User: The target is the plasmid maintenance system killer protein of Bifidobacterium bifidum: MRTRDKELNDFLYGGRYPNDYPAGLERALMRKLQMLKAAHDLKDLRIPPGNRLEPLKGGLAGHWSIRVNKQWRLVFQWDTTEREATDVYFDDYHD

The starting binder is a nanobody: QVQLQESGGGLVQAGGSLRLSCTTSGFISDDTEDSWFRQAPGEEREFVGAIISDNGDTDYADSVKGRFTISRDNAKNTFYLQMNSLKTEDTAVYYCAKLDLSLAINFEARKYYWGQGTQVTVSS

The predicted pose of the binder on its target:
Amino acid sequence: MRTRDKELNDFLYGGRYPNDYPAGLERALMRKLQMLKAAHDLKDLRIPPGNRLEPLKGGLAGHWSIRVNKQWRLVFQWDTTEREATDVYFDDYHD
Amino acid sequence: QVQLQESGGGLVQAGGSLRLSCTTSGFISDDTEDSWFRQAPGEEREFVGAIISDNGDTDYADSVKGRFTISRDNAKNTFYLQMNSLKTEDTAVYYCAKLDLSLAINFEARKYYWGQGTQVTVSS
């Protein structure tokens, strides 16, 4: 798995929750990151259904998302050759 | 043995309300995603909504947003689906489910625990 930014990478591997990330999401975000790291196929991410795995459109075509909560998501691309998530970032999302 | 049991289903008029309960006997994990699904005759089981255990946030299918609310009472090992403004298309068998999030990254071992289902019928 490859992240877009150092802050998210440092959280995943170093465990320090960034000060500018929303309060109360540390465990949920870490769990979702570990799922992305462990997945070998996109279908692995369809469970739990609260992930709401979906392809993105428009300027984010070629990207996928899974939810962390009702407002925040992880956005990523999927490398089918290496079987891993790439360009992973934590996104403020309103639906 | 872990068992989930739904209760509170029944017949209700359109526009009415119903509250379903899902009670767990036994122990799964300190950390579960608690979900409701439904299945209408001749259709696939569909996601209704879930509570994410870590932060208490909820997420719902678009078809039920604003009408259905999921809540949890950990002291009673019970979580709920409050269904308001019911429509005839909400008629289905409703299933509760729990996923052990301690196994979330073990894709072969992770397992839903399912209830038996409870019928909800919304009449016009």

How does it sit on the target?

Model: The predictions cannot place it reliably. All structures and binding outcomes here are computed, with no measured affinities behind them. Residues are numbered sequentially along each chain, not by an antibody scheme. Each step mutates the parent, the best design so far.

User: Would the F107→L variant, in CDR3, bind less well than the parent?

Model: No, it is predicted to bind about as well. Neither version has a dependable pose, so there are no contacts to compare. The parent stays.

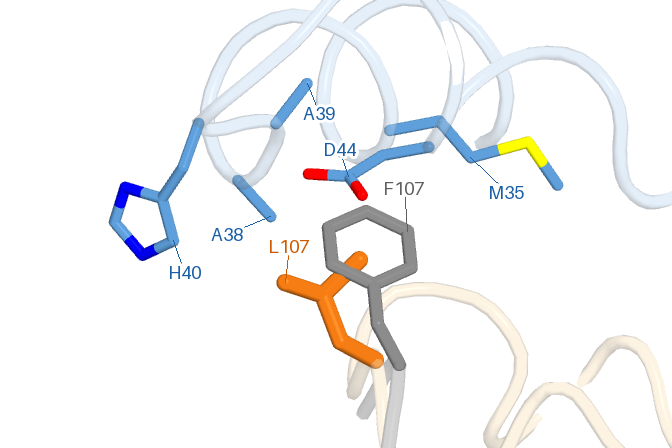
F107→L with target M35, A38 and D44, showing the old side chain in gray, the new in orange and target residues in blue. Throughout, dashed lines are the polar contacts of just the one model drawn; the text follows the consensus of the predictions, so the two can differ.

User: If E33→Y + D59→L were built, would it beat the parent?

Model: Probably not; it is expected to fall short. Acids in CDR1 and CDR2 give way to more hydrophobic residues, but without a reliable pose the cause is unclear.

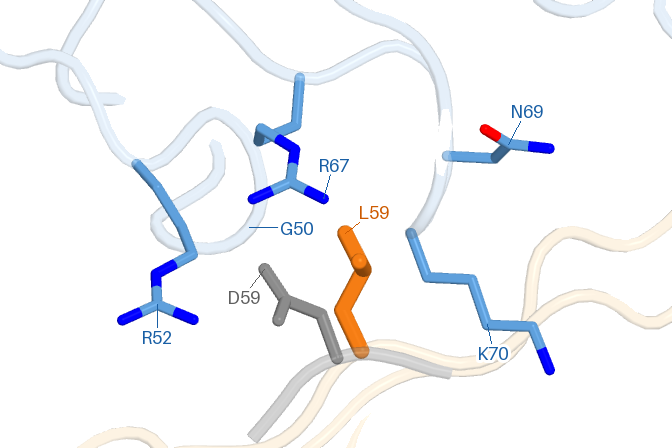
D59→L with target R52, R67 and K70.

User: Is binding preserved, improved or reduced by E33→F alone?

Model: Reduced, in the prediction. Placement is still uncertain, so contacts cannot say why this aromatic ring does worse than the acid. E33 stays.

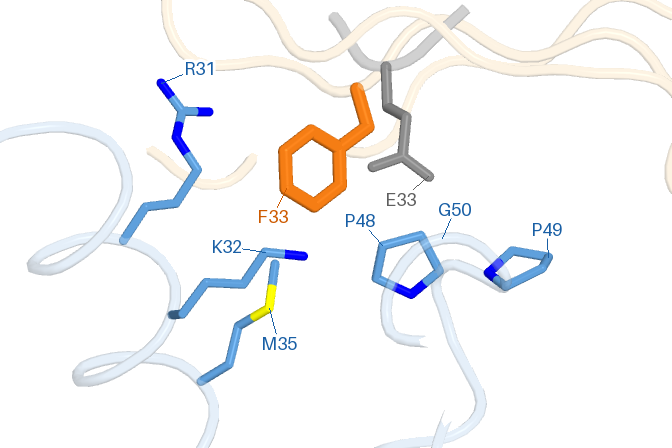
E33→F with target P48, P49 and G50.

User: Would F107→P bind less well than the parent?

Model: No, it is predicted to bind better. The nanobody now takes a well-defined pose, with P107 against A38 and D44 in the target's helices. Proline restricts the backbone and may hold CDR3 in a suitable shape, which leucine would not do. This becomes the parent.

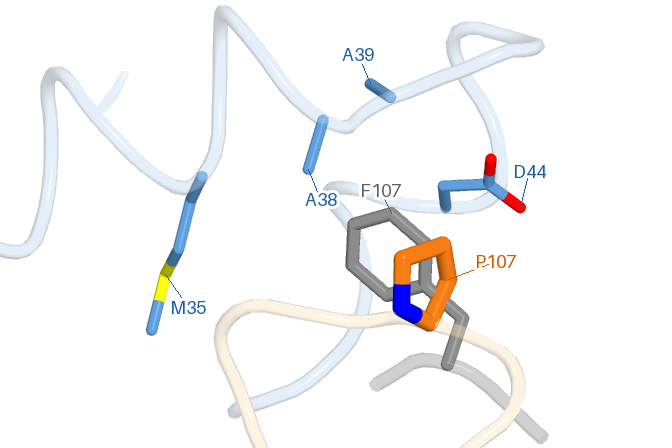
F107→P with target A38 and D44.

User: Would I105→W, also in CDR3, beat that parent?

Model: Most likely, by the prediction. Isoleucine touches only target Q34, whereas tryptophan spreads over Q34, M35 and A38. Covering more of this helix plausibly outweighs two losses: binder D59's salt bridge to target R67, and P107's contact with A38. W105 is carried forward.

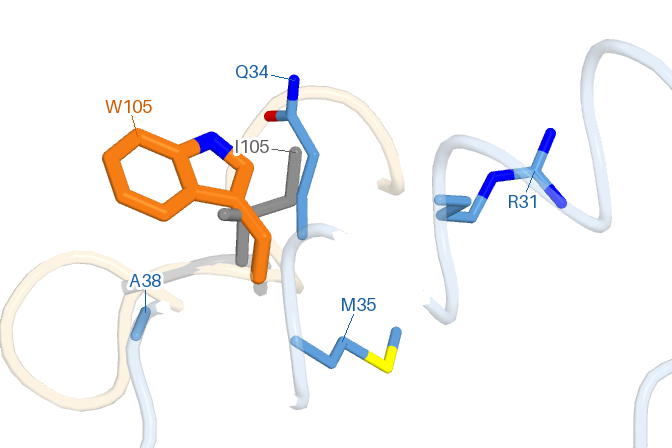
I105→W with target Q34, M35 and A38.

User: What happens to binding after L101→D?

Model: Predicted binding is greatly reduced. The CDR3 leucine rests against target R31, and with aspartate the pose becomes uncertain again. An acid might seem a natural partner for arginine, but this spot probably needs nonpolar contact with the arginine's hydrocarbon stem. The mutation is dropped.

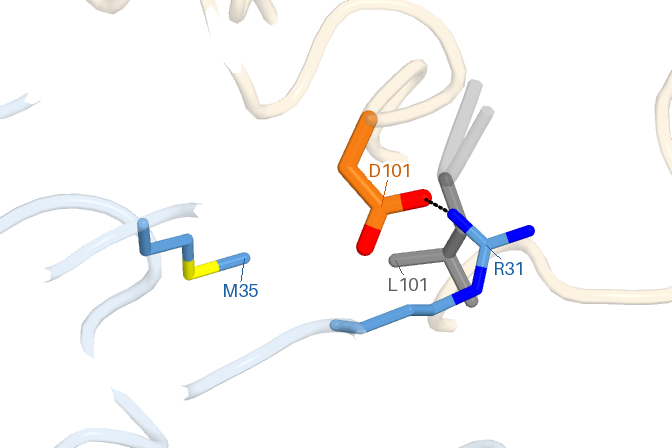
L101→D with target R31 and M35.

User: Would D59→A bind less well than the parent?

Model: Yes, less well, as modelled. Alanine still touches target R52 but cannot form aspartate's salt bridge, and binder Y60 loses its backbone hydrogen bond to that arginine. New contacts, including a salt bridge from binder D57 to target R67, apparently fail to compensate. D59 stays.

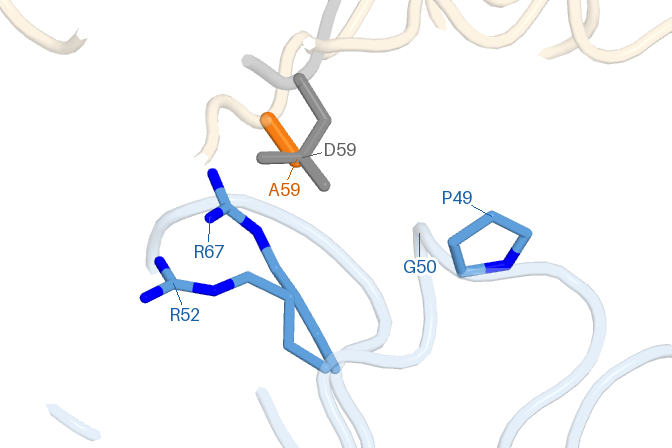
D59→A with target R52 and R67.

User: Assuming L99→V + L101→I were built, would it beat the parent?

Model: Yes, it is expected to. In CDR3, V99 adds target I47 to the existing P48 contact. I101 still lies against target R31, adds a hydrogen bond to it from its own backbone, and reaches M35 and P48.

The pose shifts: binder D31 meets target R31, framework F47 meets target R52, and binder E33 hydrogen-bonds to the target's G50 backbone, while W105 leaves M35 and A38. The beta-branched side chains may seat the loop better, though this step cannot divide the credit. Both are kept.

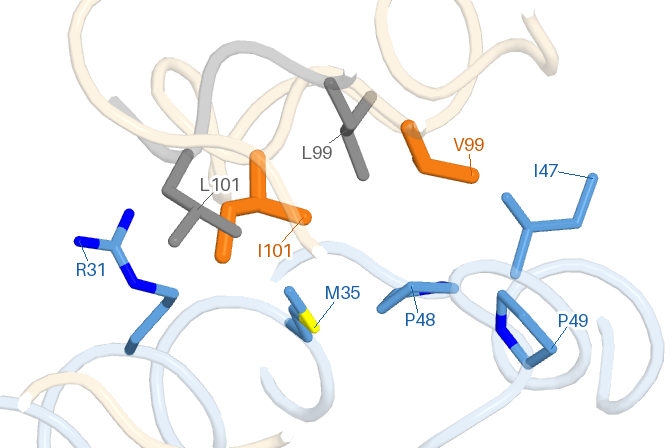
L99→V + L101→I with target R31, M35, I47 and P48.

User: Does Y112→W preserve, improve or reduce binding?

Model: Computed binding is preserved. Either CDR3 ring lies on I47 and P49 in a target loop, so the larger one finds no new partner. The parent is unchanged.

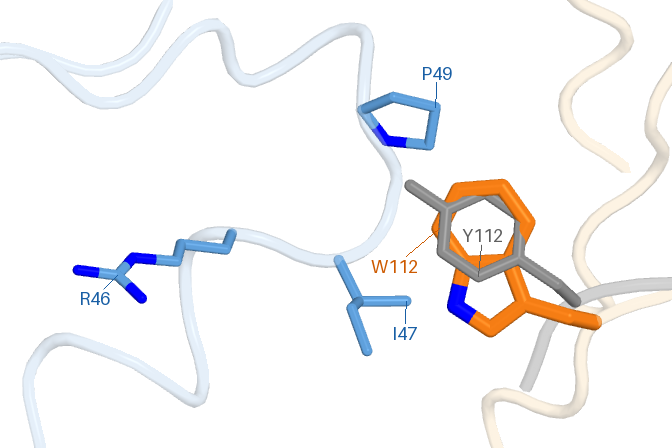
Y112→W with target I47 and P49.

User: Would R110→L, in CDR3, bind less well?

Model: Yes, weaker binding is predicted. The arginine touches target M35 and I47 and hydrogen-bonds to the backbone of D44 and I47. Leucine keeps only the I47 packing, and its inability to donate those bonds is a likely cause. R110 stays.

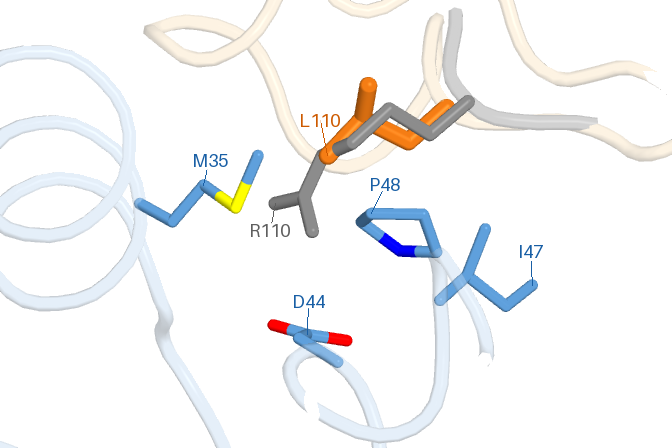
R110→L with target M35, D44 and I47.

User: Would I101→L + A104→V + R110→L together beat the parent?

Model: Probably not; the modelled variant falls short. L110 again lacks the arginine's hydrogen bonds, and L101 loses target M35 and the backbone bond to R31. V104, in CDR3, touches R31 and M35 as alanine does. Binder I52 also leaves target G50 and N69. R110→L is unfavorable by itself, so the others' share is unclear. None is kept.

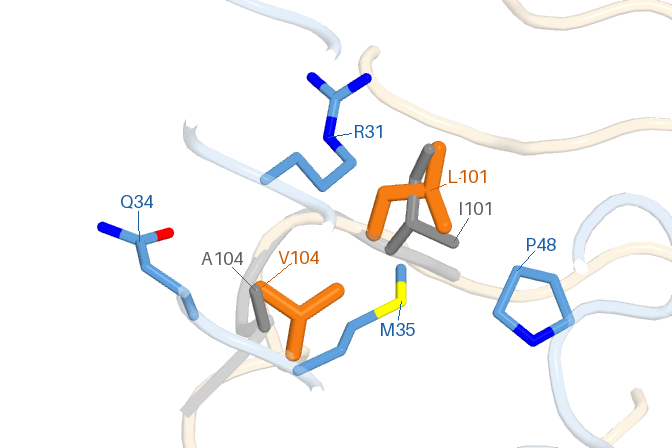
I101→L + A104→V with target R31, Q34, M35 and P48.

User: How does binding fare with A104→V alone?

Model: It is predicted to be preserved. Valine reaches target Q34 as well as R31 and M35, so there seems to be room for it, but no clear benefit. The parent stays.

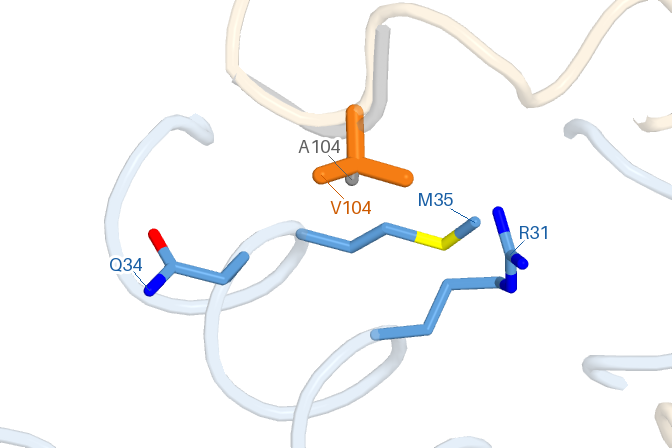
A104→V with target R31, Q34 and M35.

User: Would R110→Q bind less well than the parent?

Model: Yes, that is the prediction. Glutamine can donate hydrogen bonds, yet like leucine it only rests against target I47. Polarity alone seems insufficient without arginine's reach and charged head, and R110 remains.

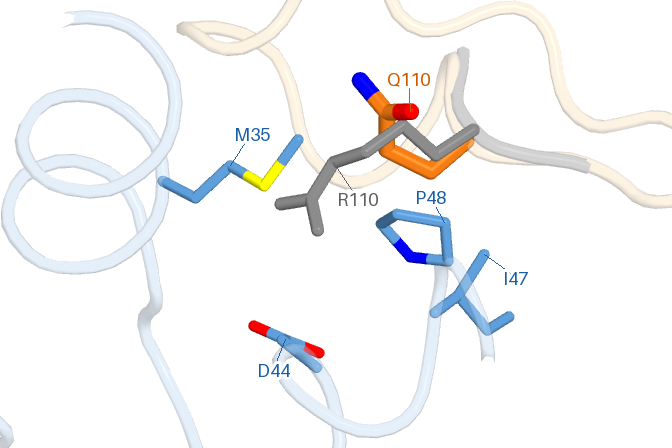
R110→Q with target M35, D44 and I47.

User: If V99→L were built, would it beat the parent?

Model: No, it is expected to fall far short. Restoring leucine keeps target P48 but loses I47. Elsewhere, binder D31, E33 and F37 lose their contacts with target R31, G50 and P49, respectively. With I101 present, the longer side chain seems to disturb how the whole face sits. V99 stays.

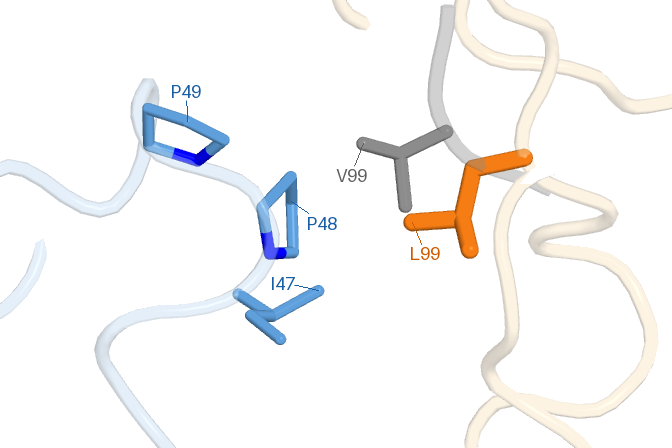
V99→L with target I47, P48 and P49.

User: Is binding preserved, improved or reduced following I101→M?

Model: Sharply reduced, as computed. Methionine touches the same target residues, R31, M35 and P48, but the backbone hydrogen bond to R31 goes, as does binder D31's contact there. A flexible chain may brace the loop less well than a branched one, although the contacts hardly explain so large a drop. I101 stays.

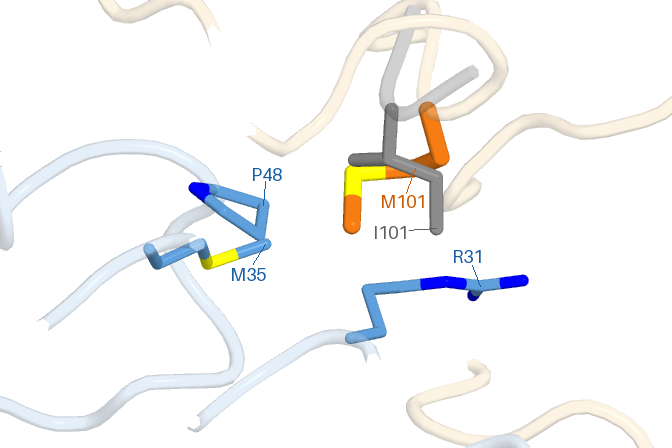
I101→M with target R31, M35 and P48.

User: Would I52→L + A104→V + Y112→L bind less well?

Model: No, better binding is predicted. L52 in CDR2 keeps target G50 and N69, L112 keeps I47 and P49, and V104 adds Q34. Binder E33 gains target P49 and W105 regains A38. Meanwhile, binder D54 loses its contact with target R27 and its salt bridge to R31.

A104→V alone makes little difference, so the gain presumably needs one or both leucines, perhaps with valine. All three enter the parent.

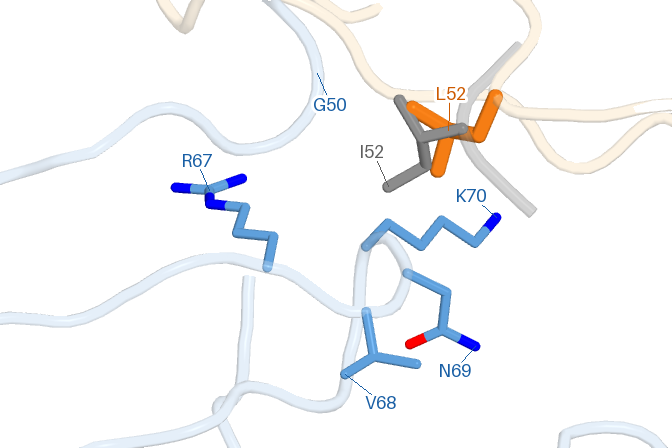
I52→L with target G50 and N69.

User: Would an R110→K variant beat this parent?

Model: Probably not; it is predicted to bind less well. Lysine keeps the charge, the I47 contact and the hydrogen bonds to the target's D44 and I47 backbone, but misses M35. Binder V104 also loses target Q34, and W105 loses K37 and A38. Arginine's broad, flat head may therefore support the surrounding packing. R110 stays.

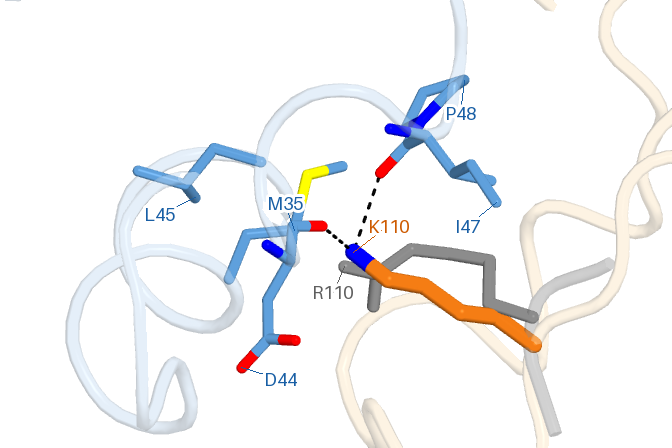
R110→K with target M35, D44 and I47.

User: Which design is best overall?

Model: The one carrying I52→L + L99→V + L101→I + A104→V + I105→W + F107→P + Y112→L: QVQLQESGGGLVQAGGSLRLSCTTSGFISDDTEDSWFRQAPGEEREFVGAILSDNGDTDYADSVKGRFTISRDNAKNTFYLQMNSLKTEDTAVYYCAKVDISLVWNPEARKLYWGQGTQVTVSS

It is predicted to bind far better than the start, with a confidently modelled interface.

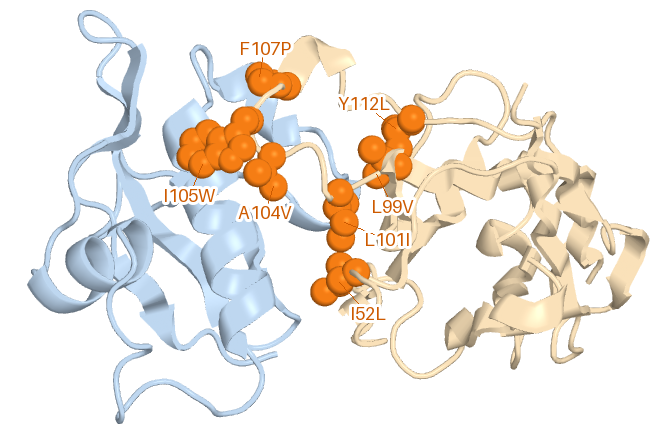
The final complex, with the target pale blue, the binder pale orange and side chains that differ from the start as orange spheres.

User: What does this target want from a binder?

Model: The predictions favor a closely fitted, largely nonpolar CDR3 over the target's R31–A38 helical stretch and I47–P49 patch. That means compact valine at 99, isoleucine at 101, broad tryptophan at 105 and proline at 107, with arginine at 110 both packing and bonding to the target's backbone. Positions 104 and 112 accept more than one hydrophobic side chain.

Around that core, they favor binder acids facing target arginines: D31 pairs with R27 and R31, D54 with R27, and D59 with R52 and R67. Binder E33, L52 and framework F37 and F47 cover the target around P49 and G50.

They disfavor leucine at 99 alongside I101, aspartate or methionine at 101, alanine at 59, and leucine, glutamine or even lysine at 110. At the center of this interface, shape appears to matter as much as chemical class.